The starting design is an antibody Fv, with a heavy chain (HC) and a light chain (LC), set against a largely helical stretch of a homeodomain phBC6A51-type protein from Dysgonomonas.

Target: MKYTNKTATRIIEMIEQDLFGVSEICKIVNINPKTFYHWKKTRPEFNEAVDNAITLREETLVASARIGLKQLLEGYVQKIIEH

Starting design: VH: EVQLQQSGAELVKPGASVKLSCTASGFTLTDVIMHWVKQRPEQGLEWIGRINPYRGNIKYDPKFQGKATITADTSSNTAYLQLSSLTSEDTAVYYCARSFHMDYWGQGTTLTVSS VL: DIVLTQSQKFMSTSVGDRVSVTCKASQNILYFLAWYQQKPGQSPKALIYSASKRFSGVPDRFTGSGSGTDFTLTISNVQSEDLAEYFCQQHFSSIFTFGGGTKLEIK

The predicted pose of the binder on its target:
Amino acid sequence: MKYTNKTATRIIEMIEQDLFGVSEICKIVNINPKTFYHWKKTRPEFNEAVDNAITLREETLVASARIGLKQLLEGYVQKIIEH
Amino acid sequence: EVQLQQSGAELVKPGASVKLSCTASGFTLTDVIMHWVKQRPEQGLEWIGRINPYRGNIKYDPKFQGKATITADTSSNTAYLQLSSLTSEDTAVYYCARSFHMDYWGQGTTLTVSS
Amino acid sequence: DIVLTQSQKFMSTSVGDRVSVTCKASQNILYFLAWYQQKPGQSPKALIYSASKRFSGVPDRFTGSGSGTDFTLTISNVQSEDLAEYFCQQHFSSIFTFGGGTKLEIK
């Protein structure tokens, strides 16, 4: 499978969203997982872009976890008030 | 309302150190990446580095390694940029910016290094 | 280091026109380019990320395009408040870099 800007960008965006593991991402873009790891090893720019995608993913996950905790705490307070 | 309030203008002598601050309101500092950016008229914008205040990890442009120290104090919701061994090349406006994509920038702090 | 070159330092246009600001990267950065607007005396304001995705509140007359090494910010129906300097910035590398800027004058 040939490395293209479109395929690489698609992979990076799916990593950012944390919706799929590597094997599922590879199925979606029609590459072998061996090809994905080969690109990370042989293309320093691709490897660095994957690292940046993980950094963005971590920022998103922290924000989502905080929103979920706030919603849980607000529900608990409402239950106390009703009783 | 999101705000990044930066510390006031500084006039310092060569060889000194300075610590610039960036206080967040309207959001929690640990929810975002924080960046520092240097601006000079002839040199444009230069990215200094970023900190993830939740994890504590920091990334610097190699040009600023040893010059700049980025920290965060989560209890005061404040990010800091310390610059050491100041020279005239450090005269600039310094911005903090939040989030990986730098979606909001502080007002800037003017640093003047003069003998 | 990834060098971003904005070959036009100054551009002049009129209200209602279409203008294009270009940015060339020294290496393939896929789609990972952002655009910022800085009005005189103000901080930079985020316009575009990932080549073409607008930040919230940015008018749709600002459009980004390109991939690889060649990128363009297009401003349609230019308004007088678009008087600013425009910077590209790559977020492909863990070390961010900016273009040199393009100052847009409105006649």
């Amino acid at each position: 499978m040939k490395y293209t800007n479109k395929t690489a960008t698609r992979i990076i965006e799916m990593i950012e969203q944390d919706l799929f593991g590597v094997s599922e991402i590879c199925k979606i873009v029609n590459i072998n997982p061996k090809t994905f790891y080969h690109w990370k090893k042989t293309r320093p720019e691709f490897n660095e872009a994957v690292d940046n995608a993980i950094t963005l993913r971590e920022e998103t996950l922290v924000a989502s976890a905080r929103i979920g905790l706030k919603q849980l705490l607000e529900g608990y307070v409402q239950k106390i008030i009703e009783h | 309302e999101v705000q990044l309030q930066q510390s006031g203008a500084e006039l310092v002598k060569p060889g000194a150190s300075v610590k610039l601050s960036c206080t967040a309101s309207g959001f929690t500092l640990t929810d975002v990446i924080m960046h520092w950016v240097k601006q000079r008229p002839e040199q444009g914008l230069e990215w200094i580095g970023r900190i993830n205040p939740y994890r504590g990890n920091i990334k610097y442009d190699p040009k600023f390694q040893g010059k700049a120290t980025i920290t965060a104090d989560t209890s005061s919701n404040t990010a800091y940029l310390q610059l050491s061994s100041l020279t005239s090349e450090d005269t600039a406006v310094y911005y903090c910016a939040r989030s990986f994509h730098m979606d909001y920038w502080g007002q800037g702090t003017t640093l003047t290094v003069s003998s | 280091d990834i060098v971003l070159t904005q070959s036009q330092k100054f551009m002049s246009t009129s209200v209602g026109d279409r203008v294009s600001v270009t940015c060339k990267a020294s290496q393939n950065i896929l789609y990972f380019l952002a655009w910022y607007q800085q009005k005189p005396g103000q901080s930079p304001k985020a316009l575009i990320y990932s080549a073409s995705k607008r930040f919230s509140g940015v008018p749709d007359r600002f459009t980004g395009s390109g991939s690889g090494t060649d990128f363009t910010l297009t401003i349609s129906n230019v308004q007088s408040e678009d008087l600013a300097e425009y910077f590209c910035q790559q977020h492909f590398s863990s070390i961010f870099t900016f273009g040199g800027g393009t100052k847009l004058e409105i006649k």

All structures and effects on binding here come from computer modelling of the interface, not from measurement. Numbering runs sequentially along each chain, and residues without an HC or LC label belong to the target.

LC CDR1 lies along the helix bearing N5, A8, T9 and I12, while LC CDR3 meets a second helix at E45, E48, A49 and N52. The HC loops follow that helix through T55, L56 and E59, then reach V62 and R66.

HC R55, in CDR2, forms a salt bridge with E58. What does the replacement HC R55K do? Predicted binding stays about the same, and the starting design remains the running best. Lysine keeps the bridge, suggesting that either positive side chain serves here.

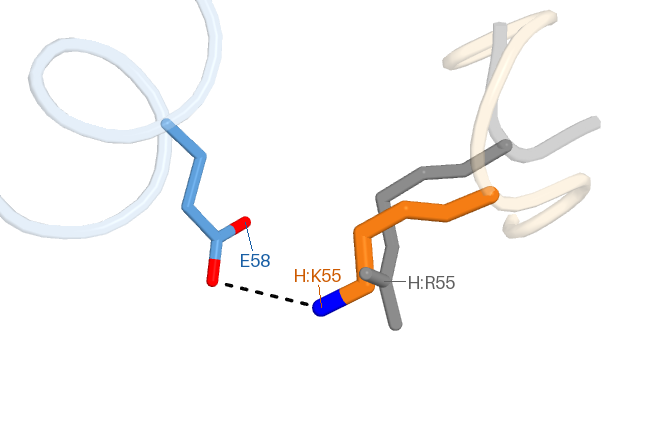
HC R55K beside target E58, with the old side chain gray, the new one orange and target residues blue. These views use one predicted model apiece and draw its polar contacts as dashes; the description keeps to bonds found in a majority of the models.

LC F92, in CDR3, rests against E45 and A49, and its backbone hydrogen-bonds to N52. How does LC F92D fare? It is predicted to weaken binding and is dropped. The variant cannot be placed reliably on the target. Aspartate probably suffers from bringing negative charge near E45 while giving up nonpolar cover for A49.

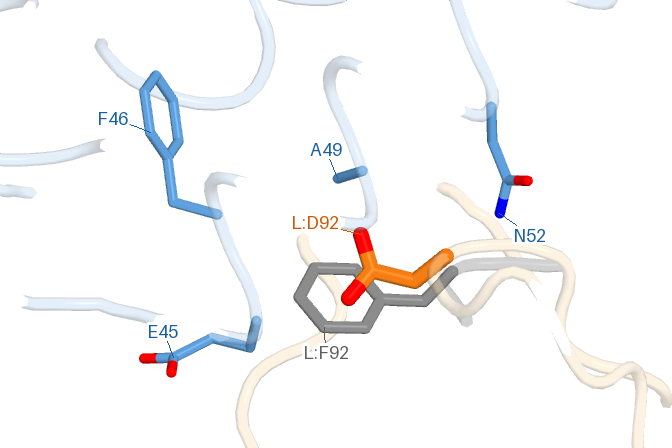
LC F92D laid onto the earlier design's pose, with target E45, F46, A49 and N52.

LC K53, in CDR2, makes a salt bridge with E13. What if LC K53H is combined with LC F92W, at the position facing E45 and A49? The pair is predicted to weaken binding and is set aside. The pose is too uncertain to read contacts from. Mostly neutral histidine could lose the bridge, or tryptophan could be too bulky, and this step cannot separate the two.

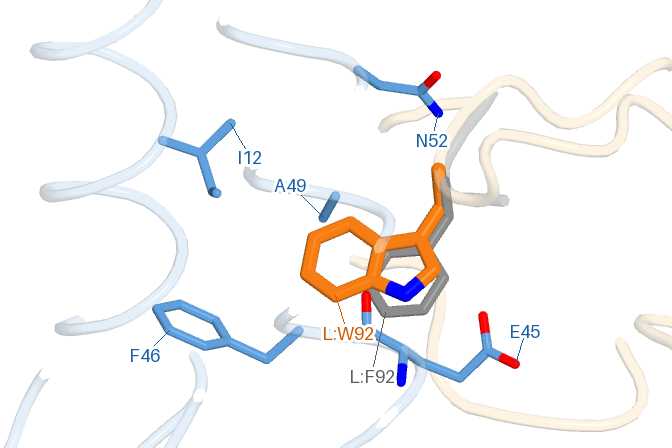
LC F92W with target I12, E45, F46, A49 and N52.

HC S99, in CDR3, only grazes E59. Does HC S99G matter? The prediction hardly moves, so serine stays. Glycine has no lasting contact with the target, and HC I33, HC R50 and HC H101 lose contacts with E59, N52 and L56, respectively, at little apparent cost.

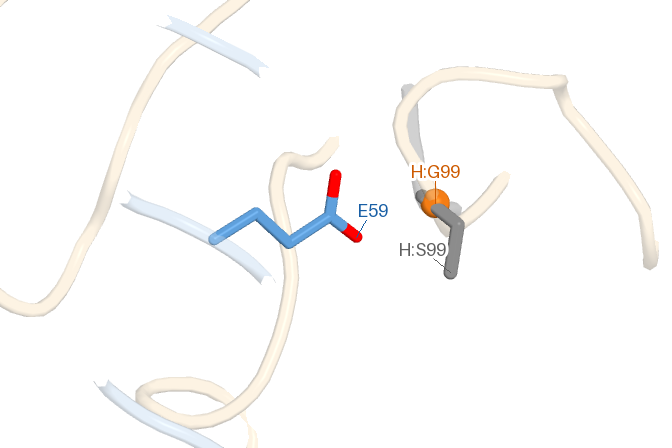
HC S99G near target E59.

What happens when LC F92L puts a branched side chain where the ring meets E45 and A49? This step is predicted to strengthen binding and gives a new running best. Leucine preserves those contacts and the backbone bond to N52. LC L30 now reaches E45, LC F32 reaches A49 and HC R55 leans against E58, though HC R50 loses its bond to N52. The smaller side chain may let its neighbors settle closer in this setting.

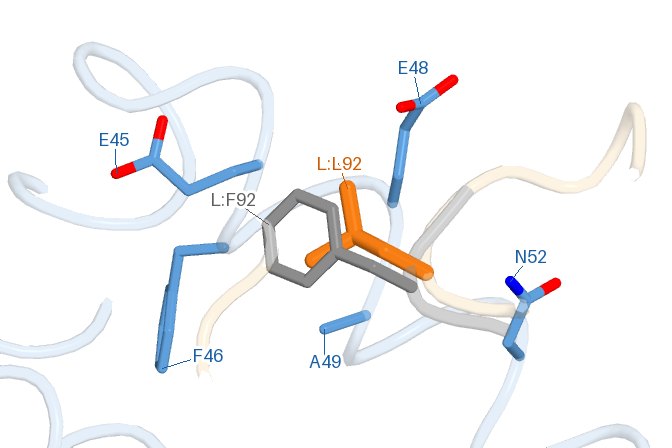
LC F92L with target E45, F46, E48, A49 and N52.

In this running best, HC S99 hydrogen-bonds to E59. What does HC S99G do now? It leaves predicted binding essentially level and is not adopted. Glycine just brushes E59, and packing at R66 and E58 loosens. The serine's bond seems to contribute little.

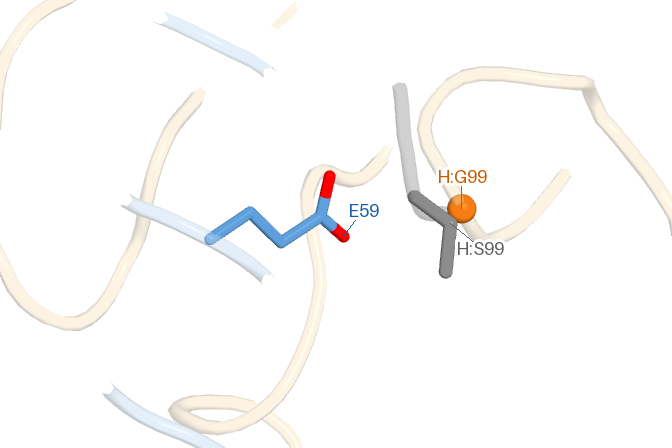
HC S99G and target E59.

HC I33, in CDR1, now lightly touches T55 and E59, as LC S94, in CDR3, does E48 and N52. How do HC I33V and LC S94P fare together? Weaker binding is predicted, and neither is kept. Valine only skims E59, while proline sits against E48 and N52. Proline might constrain the loop unfavorably, but the contacts do not explain the loss or assign it to one replacement.

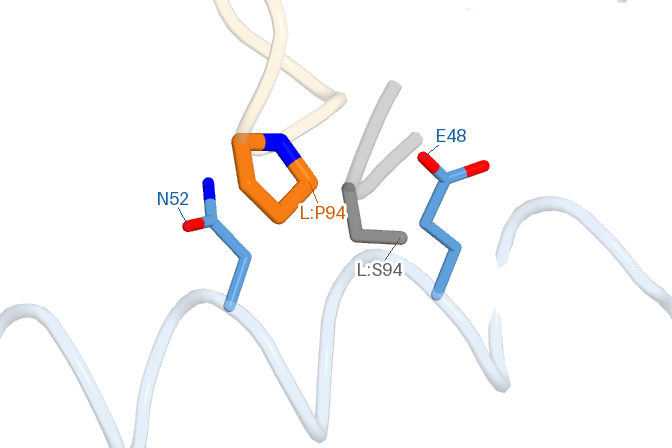
LC S94P with target E48 and N52.

LC L92 lies against E45 and A49, with its backbone bonded to N52. What comes of LC L92K? It is predicted to weaken binding, so leucine stays. No dependable pose emerges, despite the nearby glutamates. With both aspartate and lysine faring poorly, the patch around A49 appears to prefer an uncharged partner.

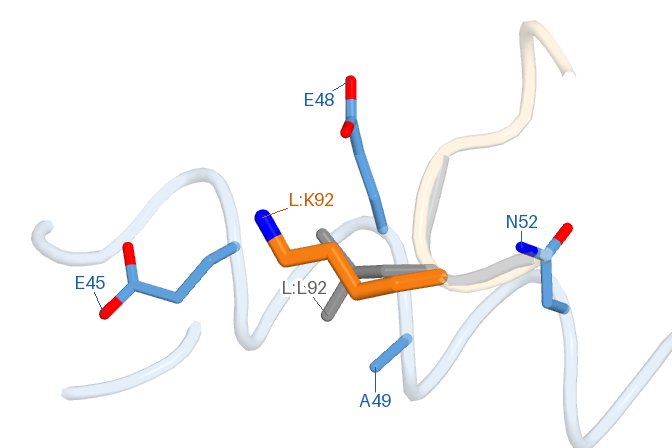
LC L92K with target E45, E48, A49 and N52.

What about HC I33P alone, where isoleucine makes glancing contact with T55 and E59? Predicted binding weakens, and the replacement is discarded. Proline presses against E59, but HC R55 no longer packs against E58. Proline's rigid ring and lack of a backbone NH may suit this part of the loop poorly.

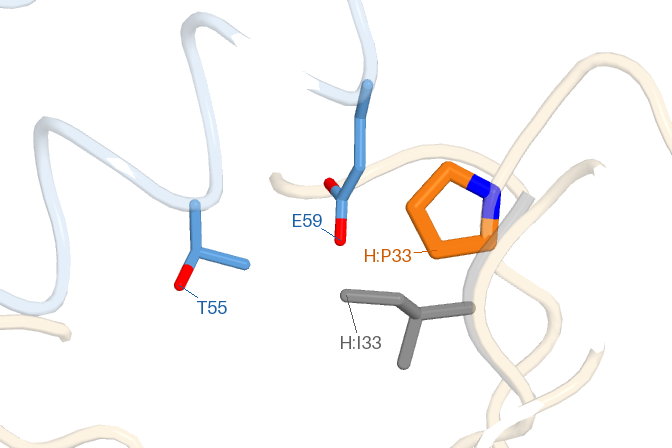
HC I33P with target T55 and E59.

LC Y31, in CDR1, rests on T9, and LC S94 is at the edge of E48 and N52. What follows from LC Y31M with LC S94L? Together they are predicted to strengthen binding, and both enter the running best. Methionine lies against K6 and T9, with a backbone hydrogen bond to T9, while leucine covers N52, T55 and L56.

The pose shifts: HC I33 meets T60, and HC R50 and HC N52 bond to E59, as HC R55 loses its bridge to E58. Broader nonpolar contact with both helices plausibly helps, though neither replacement can be credited alone.

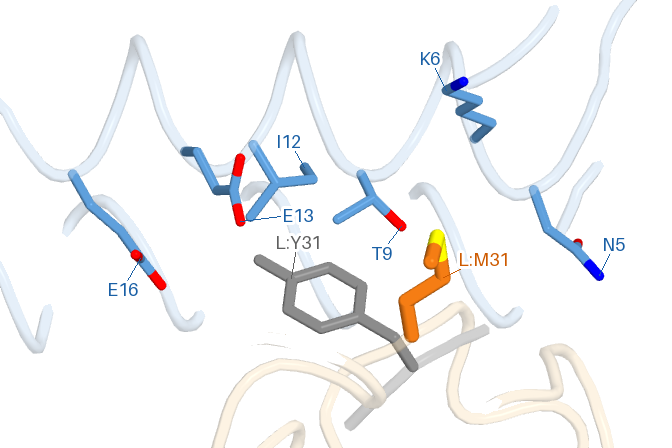
LC Y31M with target N5, K6, T9, I12, E13 and E16.

LC L92 now rests on A49 and retains the backbone bond to N52. How does LC L92M compare? Stronger binding is predicted, and methionine is carried forward. It holds both contacts and regains E45, perhaps through its longer, flexible reach. The pose moves again, with HC V32 meeting E59 and HC I33 trading T60 for T55 and a backbone bond to E59. The bonds from HC R50 and HC N52 to E59 disappear.

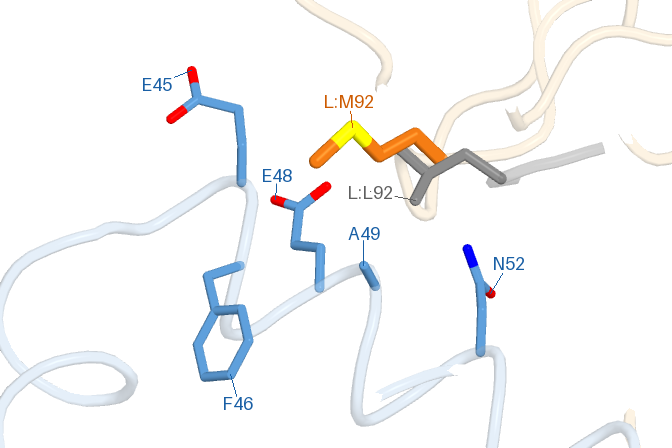
LC L92M with target E45, F46, E48, A49 and N52.

With HC I33 against T55 and its backbone bonded to E59, what does HC I33V do by itself? There is little predicted difference, and isoleucine is retained. The shorter valine loses T55 but keeps the backbone bond. This hints that LC S94P was the costly part of the earlier pair, although the surrounding design has since changed.

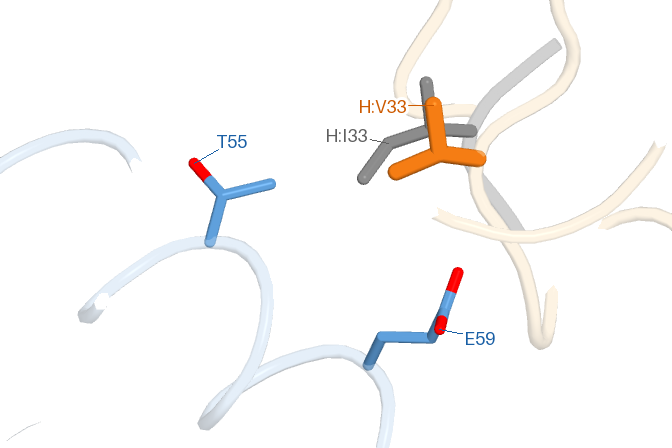
HC I33V with target T55 and E59.

LC L30, in CDR1, sits against N5 and A8. What is the effect of LC L30V? The replacement is predicted to weaken binding and is left behind. Valine still touches both residues and adds T9, so the contacts offer no clear explanation. Its shorter shape, branched close to the backbone, may fit the helix less snugly.

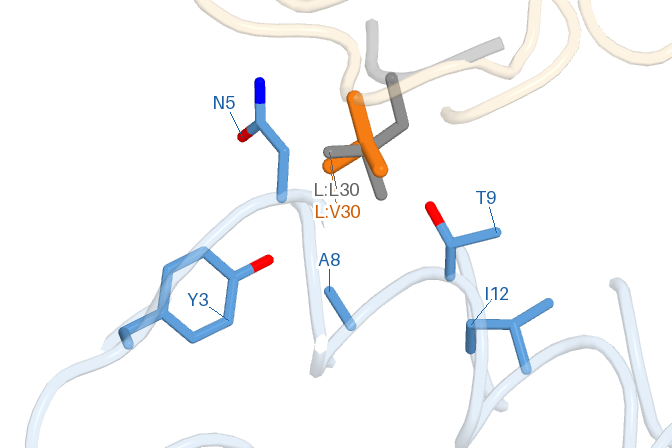
LC L30V with target Y3, N5, A8, T9 and I12.

HC T28, in CDR1, touches R66, and HC Y54, in CDR2, lies against V62. What happens with HC T28S and HC Y54T? The combination is predicted to weaken binding, leaving the running best unchanged. Neither smaller side chain holds a contact with the target, and HC V32 loses E59. Reduced packing is the likely cause, with each replacement's share unknown.

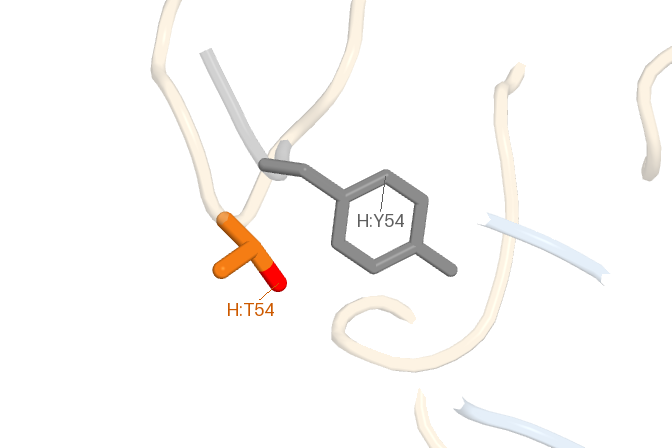
HC Y54T, with the old binder laid onto the new pose and no target residue close enough to be drawn.

In CDR3, HC F100 contacts N52 and L56 and bonds to E59 through its backbone, while HC H101 touches L56. How do HC F100I and HC H101Y fare? Predicted binding is about even, and the pair is not taken up. Isoleucine only grazes T60, and tyrosine just reaches E16. In a shifted pose, HC T30 and HC D31 bond to the backbone of A63 and S64, which may offset the lost packing and HC D31's lost bridge to R66.

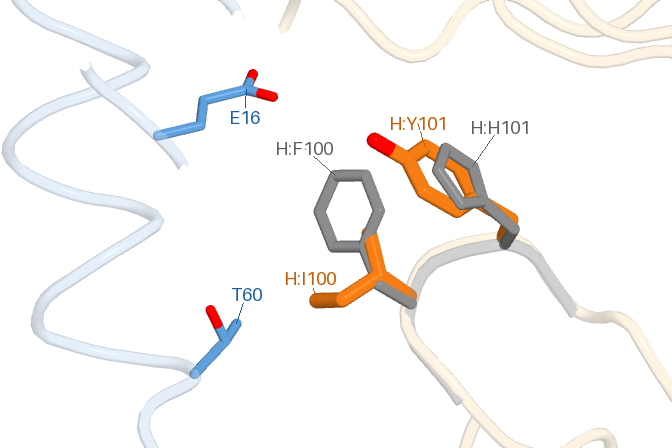
HC F100I and HC H101Y with target E16 and T60, the old binder laid onto the new pose.

LC M92 contacts E45 and A49, with the backbone bond to N52. What does LC M92F, restoring the original residue, do? It is predicted to strengthen binding and becomes the running best. The ring keeps those contacts and adds E48. As the pose shifts, HC T30 and HC D31 engage A63 and S64, and the bridge to R66 is lost. Since leucine was preferred to phenylalanine earlier, the best fit here probably depends on the surroundings, now including LC M31 and LC L94.

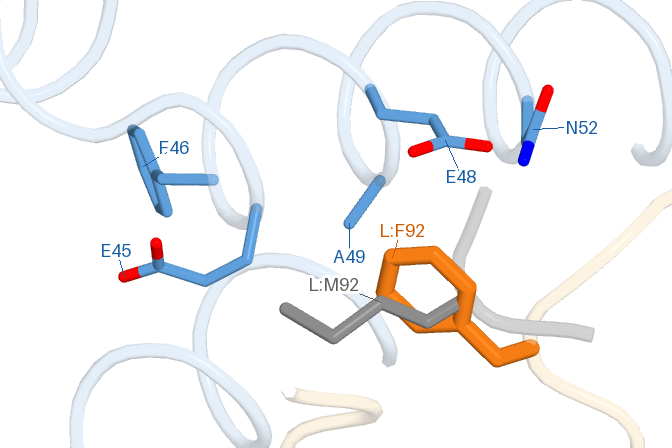
LC M92F with target E45, F46, E48, A49 and N52.

This is the best design overall, with a confidently modelled interface and far stronger predicted binding than the start. It differs only by LC Y31M and LC S94L.

Final design: VH: EVQLQQSGAELVKPGASVKLSCTASGFTLTDVIMHWVKQRPEQGLEWIGRINPYRGNIKYDPKFQGKATITADTSSNTAYLQLSSLTSEDTAVYYCARSFHMDYWGQGTTLTVSS VL: DIVLTQSQKFMSTSVGDRVSVTCKASQNILMFLAWYQQKPGQSPKALIYSASKRFSGVPDRFTGSGSGTDFTLTISNVQSEDLAEYFCQQHFSLIFTFGGGTKLEIK

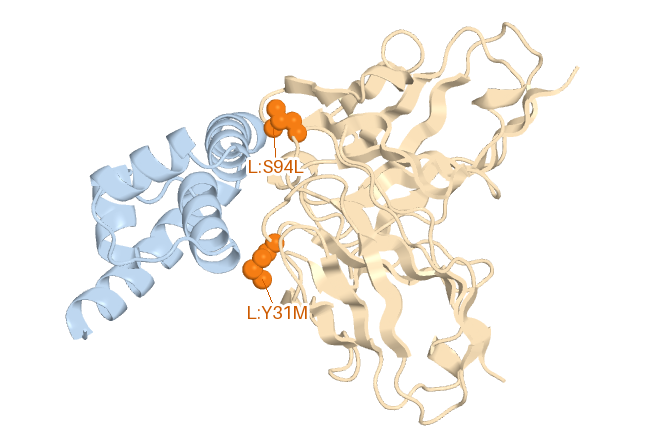
The whole final complex, with the target pale blue, the binder pale orange and side chains that differ from the start as orange spheres.

For this target, the predictions favor nonpolar LC side chains across both helices. LC 92 needs an uncharged, hydrophobic residue over E45 and A49, with its backbone bonded to N52; phenylalanine does best alongside LC M31 on K6 and T9 and LC L94 on N52, T55 and L56. Leucine is preferred to valine at LC 30, facing N5 and A8.

In the favored pose, LC K53 pairs with E13, HC Y54 covers V62 and A63, and HC CDR1 and CDR2 hydrogen-bond to the target backbone between E58 and S64. HC 55 accepts lysine, HC 99 glycine and HC 33 valine in the settings tried. The predictions argue against charge at LC 92 and proline at HC 33, and against three pairs: LC K53H with LC F92W, HC I33V with LC S94P, and HC T28S with HC Y54T.